# Mutations in an antibody Fv designed against a PemK/MazF family toxin

The target was a type II toxin-antitoxin system PemK/MazF family toxin from Bacteroidota.

Target sequence: MINQRDIVEVVFDQDFGGNHPAIVISNKLVQEIEGYFVCVMMTSRNHNDEFSFVITDDMVINPMNREHCEARCHLIQFVPTDAIIANNHNNQLKLNSFKDLIRKINDSTFSTEEL

Starting Fv, with heavy and light chains each numbered sequentially: VH: QVQLQQSGADLVRPGASVKLSCTASGFTIRGQHMHWVKQRPEQGLEWIGRIDVKFGKPKYAPKFQDKATLTADTSSNTAYLQLSSLTSEDTAVYYCGRGFFLKSWGQGTTLTVSS VL: DIVMTQSQKLMSTSVGDRVSITCKASQIINILLAWYQQKPGQSPKPLIYLASKRHTGVPDRFTGSGSGTDFTLTINNVQSDDLADYFCLQLYILPLTFGAGTKLELK

Computed backbone of the complex, before any changes:
Amino acid sequence: MINQRDIVEVVFDQDFGGNHPAIVISNKLVQEIEGYFVCVMMTSRNHNDEFSFVITDDMVINPMNREHCEARCHLIQFVPTDAIIANNHNNQLKLNSFKDLIRKINDSTFSTEEL
Amino acid sequence: QVQLQQSGADLVRPGASVKLSCTASGFTIRGQHMHWVKQRPEQGLEWIGRIDVKFGKPKYAPKFQDKATLTADTSSNTAYLQLSSLTSEDTAVYYCGRGFFLKSWGQGTTLTVSS
Amino acid sequence: DIVMTQSQKLMSTSVGDRVSITCKASQIINILLAWYQQKPGQSPKPLIYLASKRHTGVPDRFTGSGSGTDFTLTINNVQSDDLADYFCLQLYILPLTFGAGTKLELK
């Protein structure tokens, strides 16, 4: 079972190989209906741009103790639930930080161009 | 209980085509990846390909690109492997498999191509 | 394509022994490696995923280890029911590729 705000490791791209960390942003209805979930990709690389959502240890349930960690707010994926590497989902973005993430995603990527 | 029930043994002539089936029970194939694997006694296990059932999108090992066609029918909860232009090299046991990481297997279908 | 090499084709053992079956990848595949057991006339049964995690219902005498290119399936306290073929599978990059297998038999 995958929960919203979980930090998971996912096999995205077997054409090039590897697994990648991501944050689950979709709710359970998406998972129940589709057998898939929506997530944003994470990275240790510091891009320092308008798509960077920096994740500090106080924003997660279990401190990651990393020099840099950010979500790439424009790198959104639709992924089958069974592509998750089962590692117990020990970490999650705290609720208020998750709301900030959703706001950043919307503002950086999905905002309507308005006058 | 998850089960994959494959079609029965088949004897076919060279040059013909065959369509093998794999029917799921205990889960729906919608939202799953369904795999096919070939096994010959001296050649071992060879991955043929998989289909992302939700999108109807198959991916093939290069050596099977022109031999195999993967399809799925969610209404009958069945995955299919079609093999074309059969030769004696196609004589094998064929397994279907379930999940992104190939975590459930059918009982196998023996295909004999008799010259 | 990634080549998965199981250098031991046949291993002889006795009940109660500890056996280690190896699998080597031709390039780094991190931990994206699975182990399967196959008995004569049966389909492969999943044992280990992510190099070291047991599938549900697999006895804890089966352990997987390794990362990168060198992987080991260890069977502690071998039982007669463990006599089978053992295959590794890499799940790192398509096409998915299997090792040629290691047959475990009684002395």

All structures and binding outcomes below were predicted by computation, and experiments might give different results.

1. Heavy G31K, in CDR-H1, outperformed the starting design in silico by a wide margin and became the reference. The glycine had only grazed target E34, G35 and Y36. The lysine lay against E34 and G35 and hydrogen-bonded to the backbone of target E32. A long, positively charged side chain probably suited this acidic helix end, where glycine had little to offer.

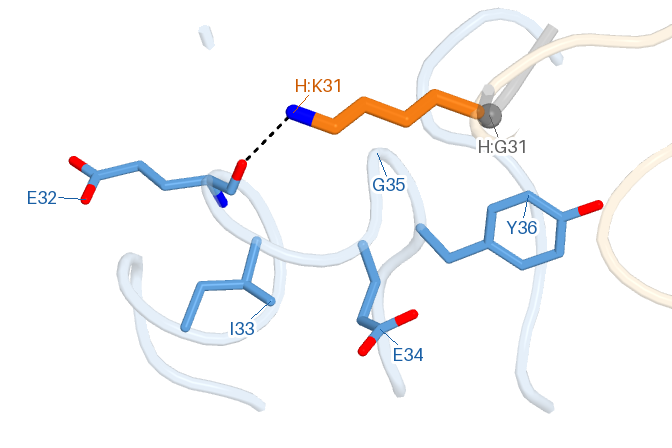
Heavy G31K beside target E32, E34 and G35, with the old side chain in gray, the new one in orange and target residues in blue. Each close-up shows one of several predicted models, with close polar atoms joined by dashes; the text follows the consensus of the predictions, so the two can differ.

2. With heavy F100D, in CDR-H3, the design greatly underperformed the reference and was discarded. The phenylalanine had packed against target V11, Q14, D82 and A83, its backbone hydrogen-bonding to D82. Aspartate kept only a faint contact with Q14, and neighbouring heavy F101 lost A83. Removing the ring and placing a negative charge near D82 probably both hurt, outweighing new light-chain contacts with target G18 and N19.

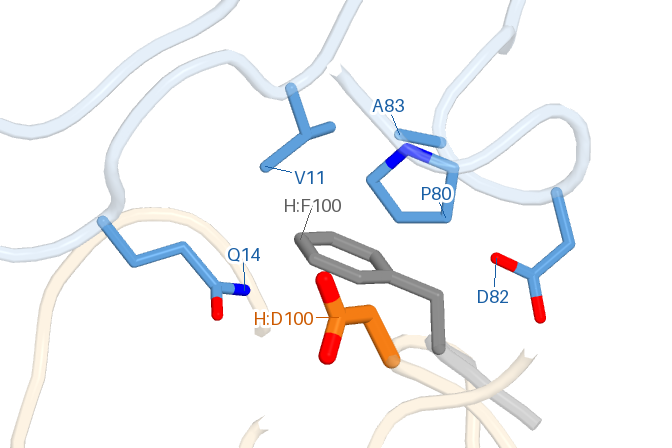
Heavy F100D with target V11, Q14, D82 and A83.

3. Light Y92M, in CDR-L3, performed on a par with the reference, and tyrosine was kept. Methionine still rested on target G17 but gave up the tyrosine's packing on G18 and its hydrogen bond to that residue's backbone. The G18 contacts therefore seemed dispensable.

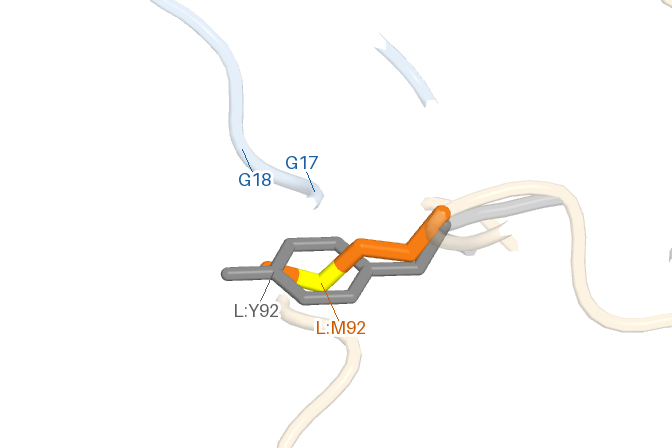
Light Y92M beside target G17 and G18.

4. Combining heavy K31L in CDR-H1 with heavy D52H in CDR-H2 gave a design that severely underperformed in silico, and neither mutation was retained. In the reference, K31 engaged target E32, E34 and G35, while D52 hydrogen-bonded to target Y36. The variant could not be placed reliably on the target, so its contacts were unknown, and the loss could not be assigned to either mutation.

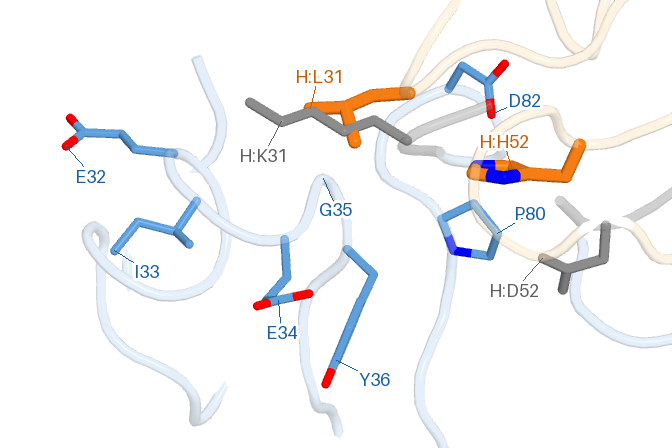
Heavy K31L and D52H with target E32, E34, G35 and Y36.

5. Heavy F101K in CDR-H3 and light L91E in CDR-L3 together underperformed the reference and were dropped. The lysine exchanged the phenylalanine's nonpolar contacts with target V11, A83 and I85 for hydrogen bonds to the backbone of target D82 and I84. Light 91 kept its backbone hydrogen bond to target Q14. Burying either new charge may have been costly, but the step did not separate their effects.

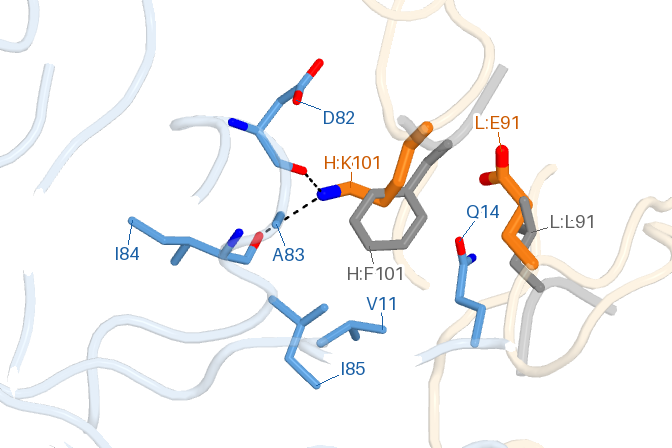
Heavy F101K and light L91E with target V11, Q14 and D82 to I85.

6. Light L91Y made no appreciable difference in silico and was not adopted. The hydrogen bond to target Q14 came from the binder's backbone and survived the larger side chain. Light Y92 gained a hydrogen bond to target N19 while heavy F101 lost its packing against target A83 and I85, changes that may have cancelled or simply mattered little.

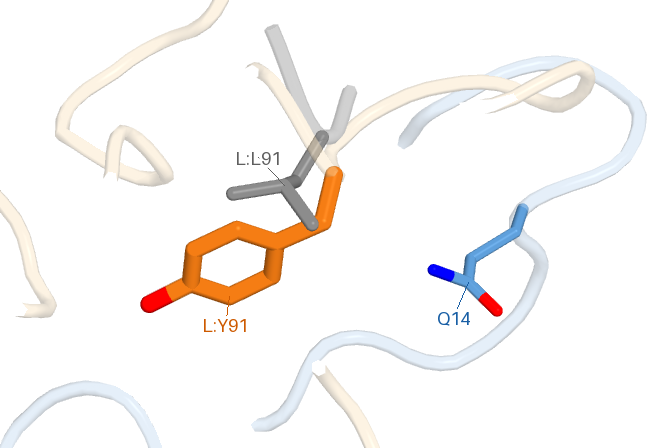
Light L91Y beside target Q14.

7. Light L91Q outperformed the reference and was carried forward. Glutamine made the same backbone hydrogen bond to target Q14 as leucine, glutamate and tyrosine had, so the contacts did not explain the gain.

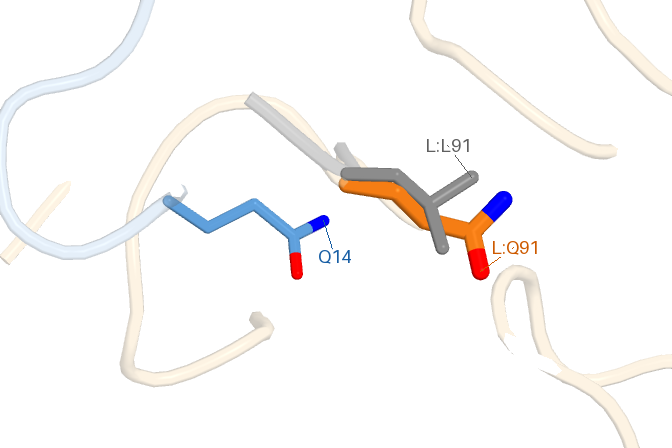
Light L91Q beside target Q14.

8. The heavy F100S variant underperformed in silico, leaving the reference unchanged. Serine kept the backbone hydrogen bond to target D82, added one from its hydroxyl and stayed against D82 and A83, but it no longer packed against target V11 or Q14. Together with the aspartate result, this suggested that the ring's reach across the patch was worth more than added polar bonding.

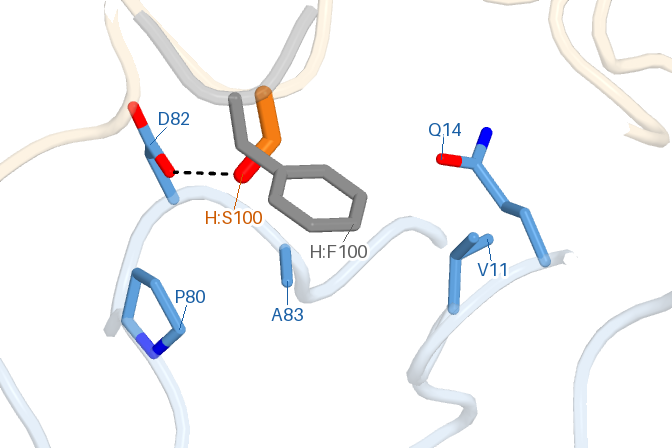
Heavy F100S with target V11, Q14, D82 and A83.

9. Light L94P, in CDR-L3, underperformed the reference and was set aside. Leucine had packed against target Q14, and their backbones had shared a hydrogen bond. Proline, which lacks an amide hydrogen and restricts the backbone, scarcely reached Q14. Light Q91 also lost its bond to Q14, suggesting that the disturbance spread along the loop.

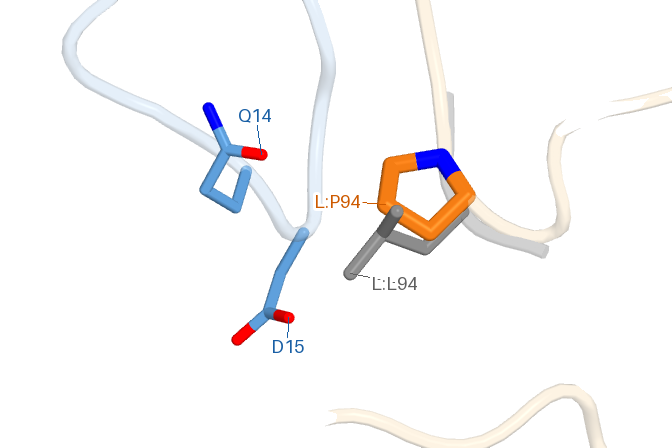
Light L94P near target Q14 and D15.

10. Two CDR-H2 mutations, heavy K54H and K59G, jointly underperformed in silico, and both lysines were kept. Histidine still hydrogen-bonded to target E34 and lay against Y36 and F78, but it lacked the lysine's salt bridge and packing with E34. Glycine made no lasting contact where K59 had paired with target D13 and D15. Lost charge complementarity was a likely cause, although each mutation's share was unresolved.

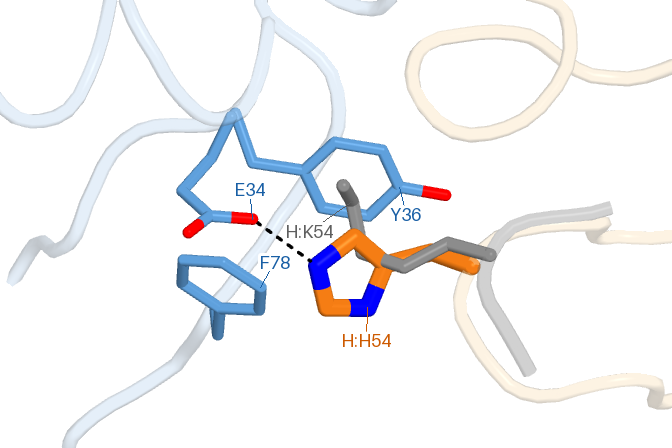
Heavy K54H with target E34, Y36 and F78.

11. Heavy D52E in CDR-H2, paired with light L50P in CDR-L2, outperformed the reference, and both mutations were carried forward. The longer glutamate preserved the hydrogen bond to target Y36 and also packed against that residue. Proline contacted target I85 as leucine had. The added packing offered a plausible explanation, but neither mutation was tested alone.

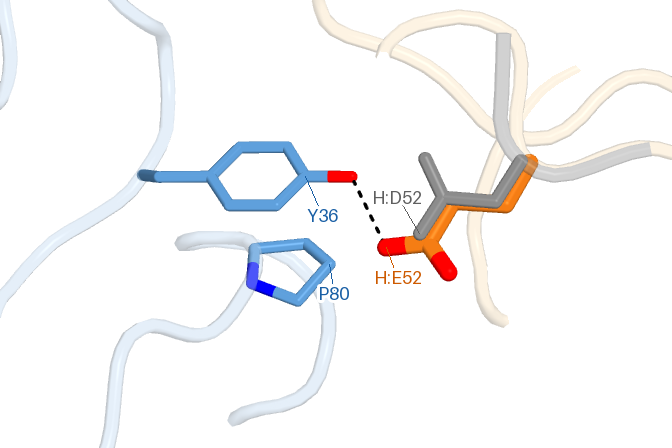
Heavy D52E near target Y36 and P80.

12. With heavy K54W, the design underperformed in silico and was not retained. Tryptophan packed against the same target residues, E34, Y36 and F78, and hydrogen-bonded to E34, but could not form the salt bridge. Adjacent heavy F55 also lost its contact with Y36. Both losses had accompanied histidine too, suggesting that lysine supplied a useful charge while accommodating its neighbour.

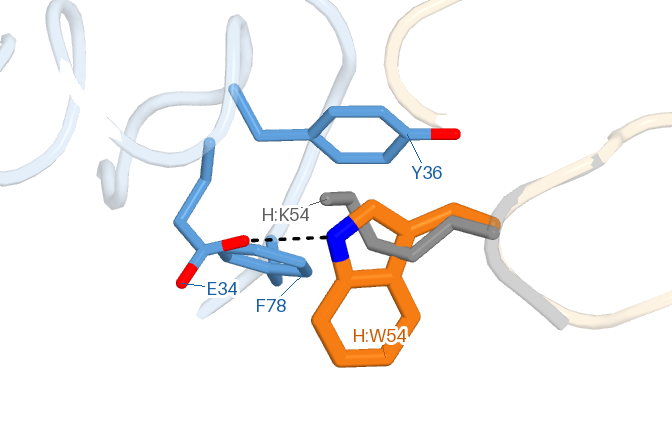
Heavy K54W with target E34, Y36 and F78.

13. Heavy F101H roughly matched the reference, which stayed in place. Histidine preserved the packing against target V11 and A83 and added hydrogen bonds to the backbone of D82 and A83. These brought no evident benefit, perhaps because they only repaid the cost of stripping water from polar groups.

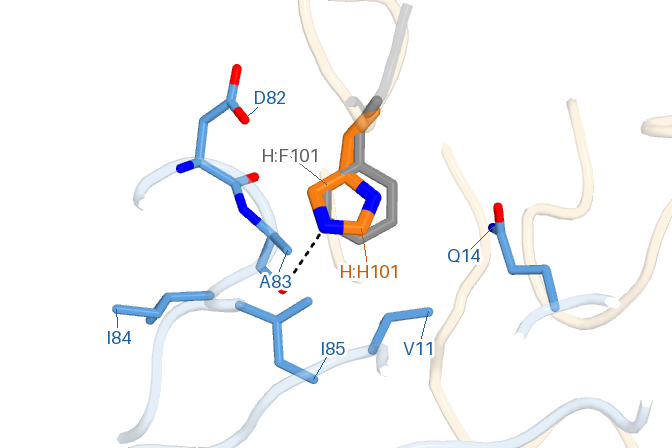
Heavy F101H with target V11, D82 and A83.

14. Heavy F101Q came out about level in silico and was not adopted. Glutamine only brushed target V11, D82, A83 and I85, while heavy F100 gained packing against target P80 and light L32 against target G18. Either these contacts compensated, or the ring at heavy 101 had contributed little.

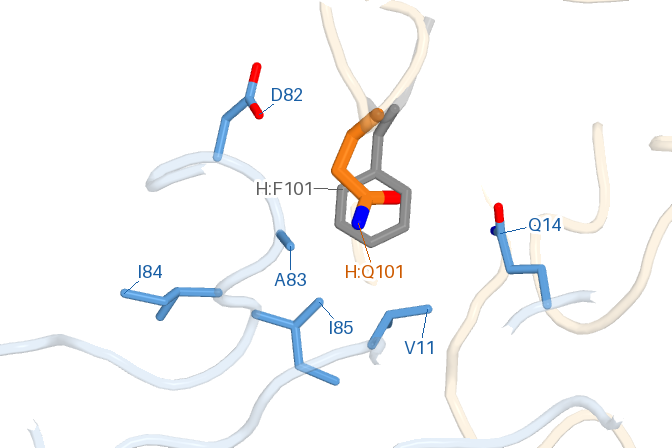
Heavy F101Q with target V11, D82, A83 and I85.

15. Heavy F55L in CDR-H2 and light L32Y in CDR-L1 underperformed as a pair and were discarded. Leucine held no stable contact where phenylalanine had rested against target Y36 and F78. Tyrosine kept the packing against target V11 and I85 and hydrogen-bonded to target N19, but light N30 lost its own bond to N19. The missing aromatic contacts may have caused the decline, though the light-chain mutation could also have contributed.

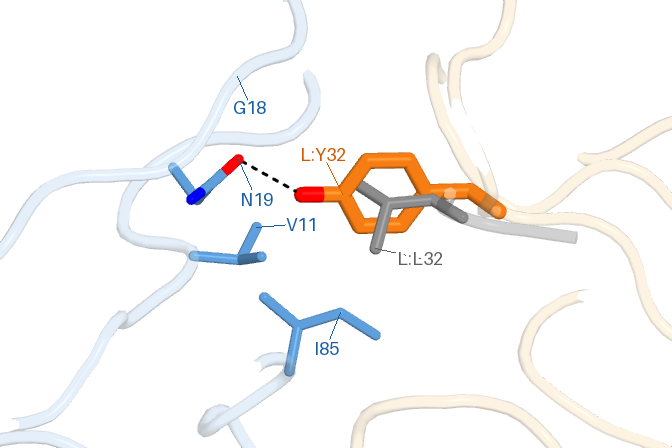
Light L32Y with target V11, G18, N19 and I85.

The best design was the reference established in step 11, carrying heavy G31K and D52E with light L50P and L91Q. It far outperformed the starting design in silico, and its interface was predicted with confidence.

Final sequence: VH: QVQLQQSGADLVRPGASVKLSCTASGFTIRKQHMHWVKQRPEQGLEWIGRIEVKFGKPKYAPKFQDKATLTADTSSNTAYLQLSSLTSEDTAVYYCGRGFFLKSWGQGTTLTVSS VL: DIVMTQSQKLMSTSVGDRVSITCKASQIINILLAWYQQKPGQSPKPLIYPASKRHTGVPDRFTGSGSGTDFTLTINNVQSDDLADYFCLQQYILPLTFGAGTKLELK

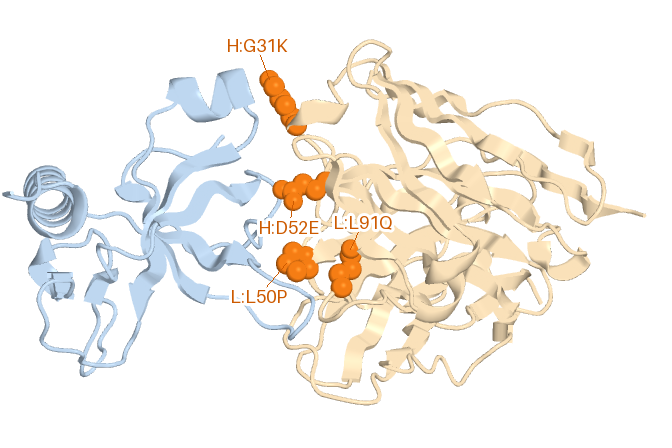
The final complex, with the target in pale blue, the binder in pale orange and side chains that differ from the start as orange spheres.

Overall, the predictions favored positive side chains facing the target's acidic residues: heavy K31 at the helix end around E32 to E34, heavy R30 and K54 paired with E34, and heavy K59 paired with D15. They also favored a large nonpolar ring at heavy 100, spanning target V11, Q14, D82 and A83. Target Q14 was further held by heavy R50 and the backbones of light 91 and 94, with glutamine preferred at 91. Paired mutations gave less direct support for glutamate at heavy 52 against target Y36, an aromatic at heavy 55 against Y36 and F78, and proline at light 50 against target I85.

Light 92 tolerated methionine, and heavy 101 tolerated histidine or glutamine. The changes to avoid, by these predictions, were small or acidic residues at heavy 100, proline at light 94 and removal of the heavy-chain interface lysines. Additional hydrogen bonds alone did not reliably improve predicted binding.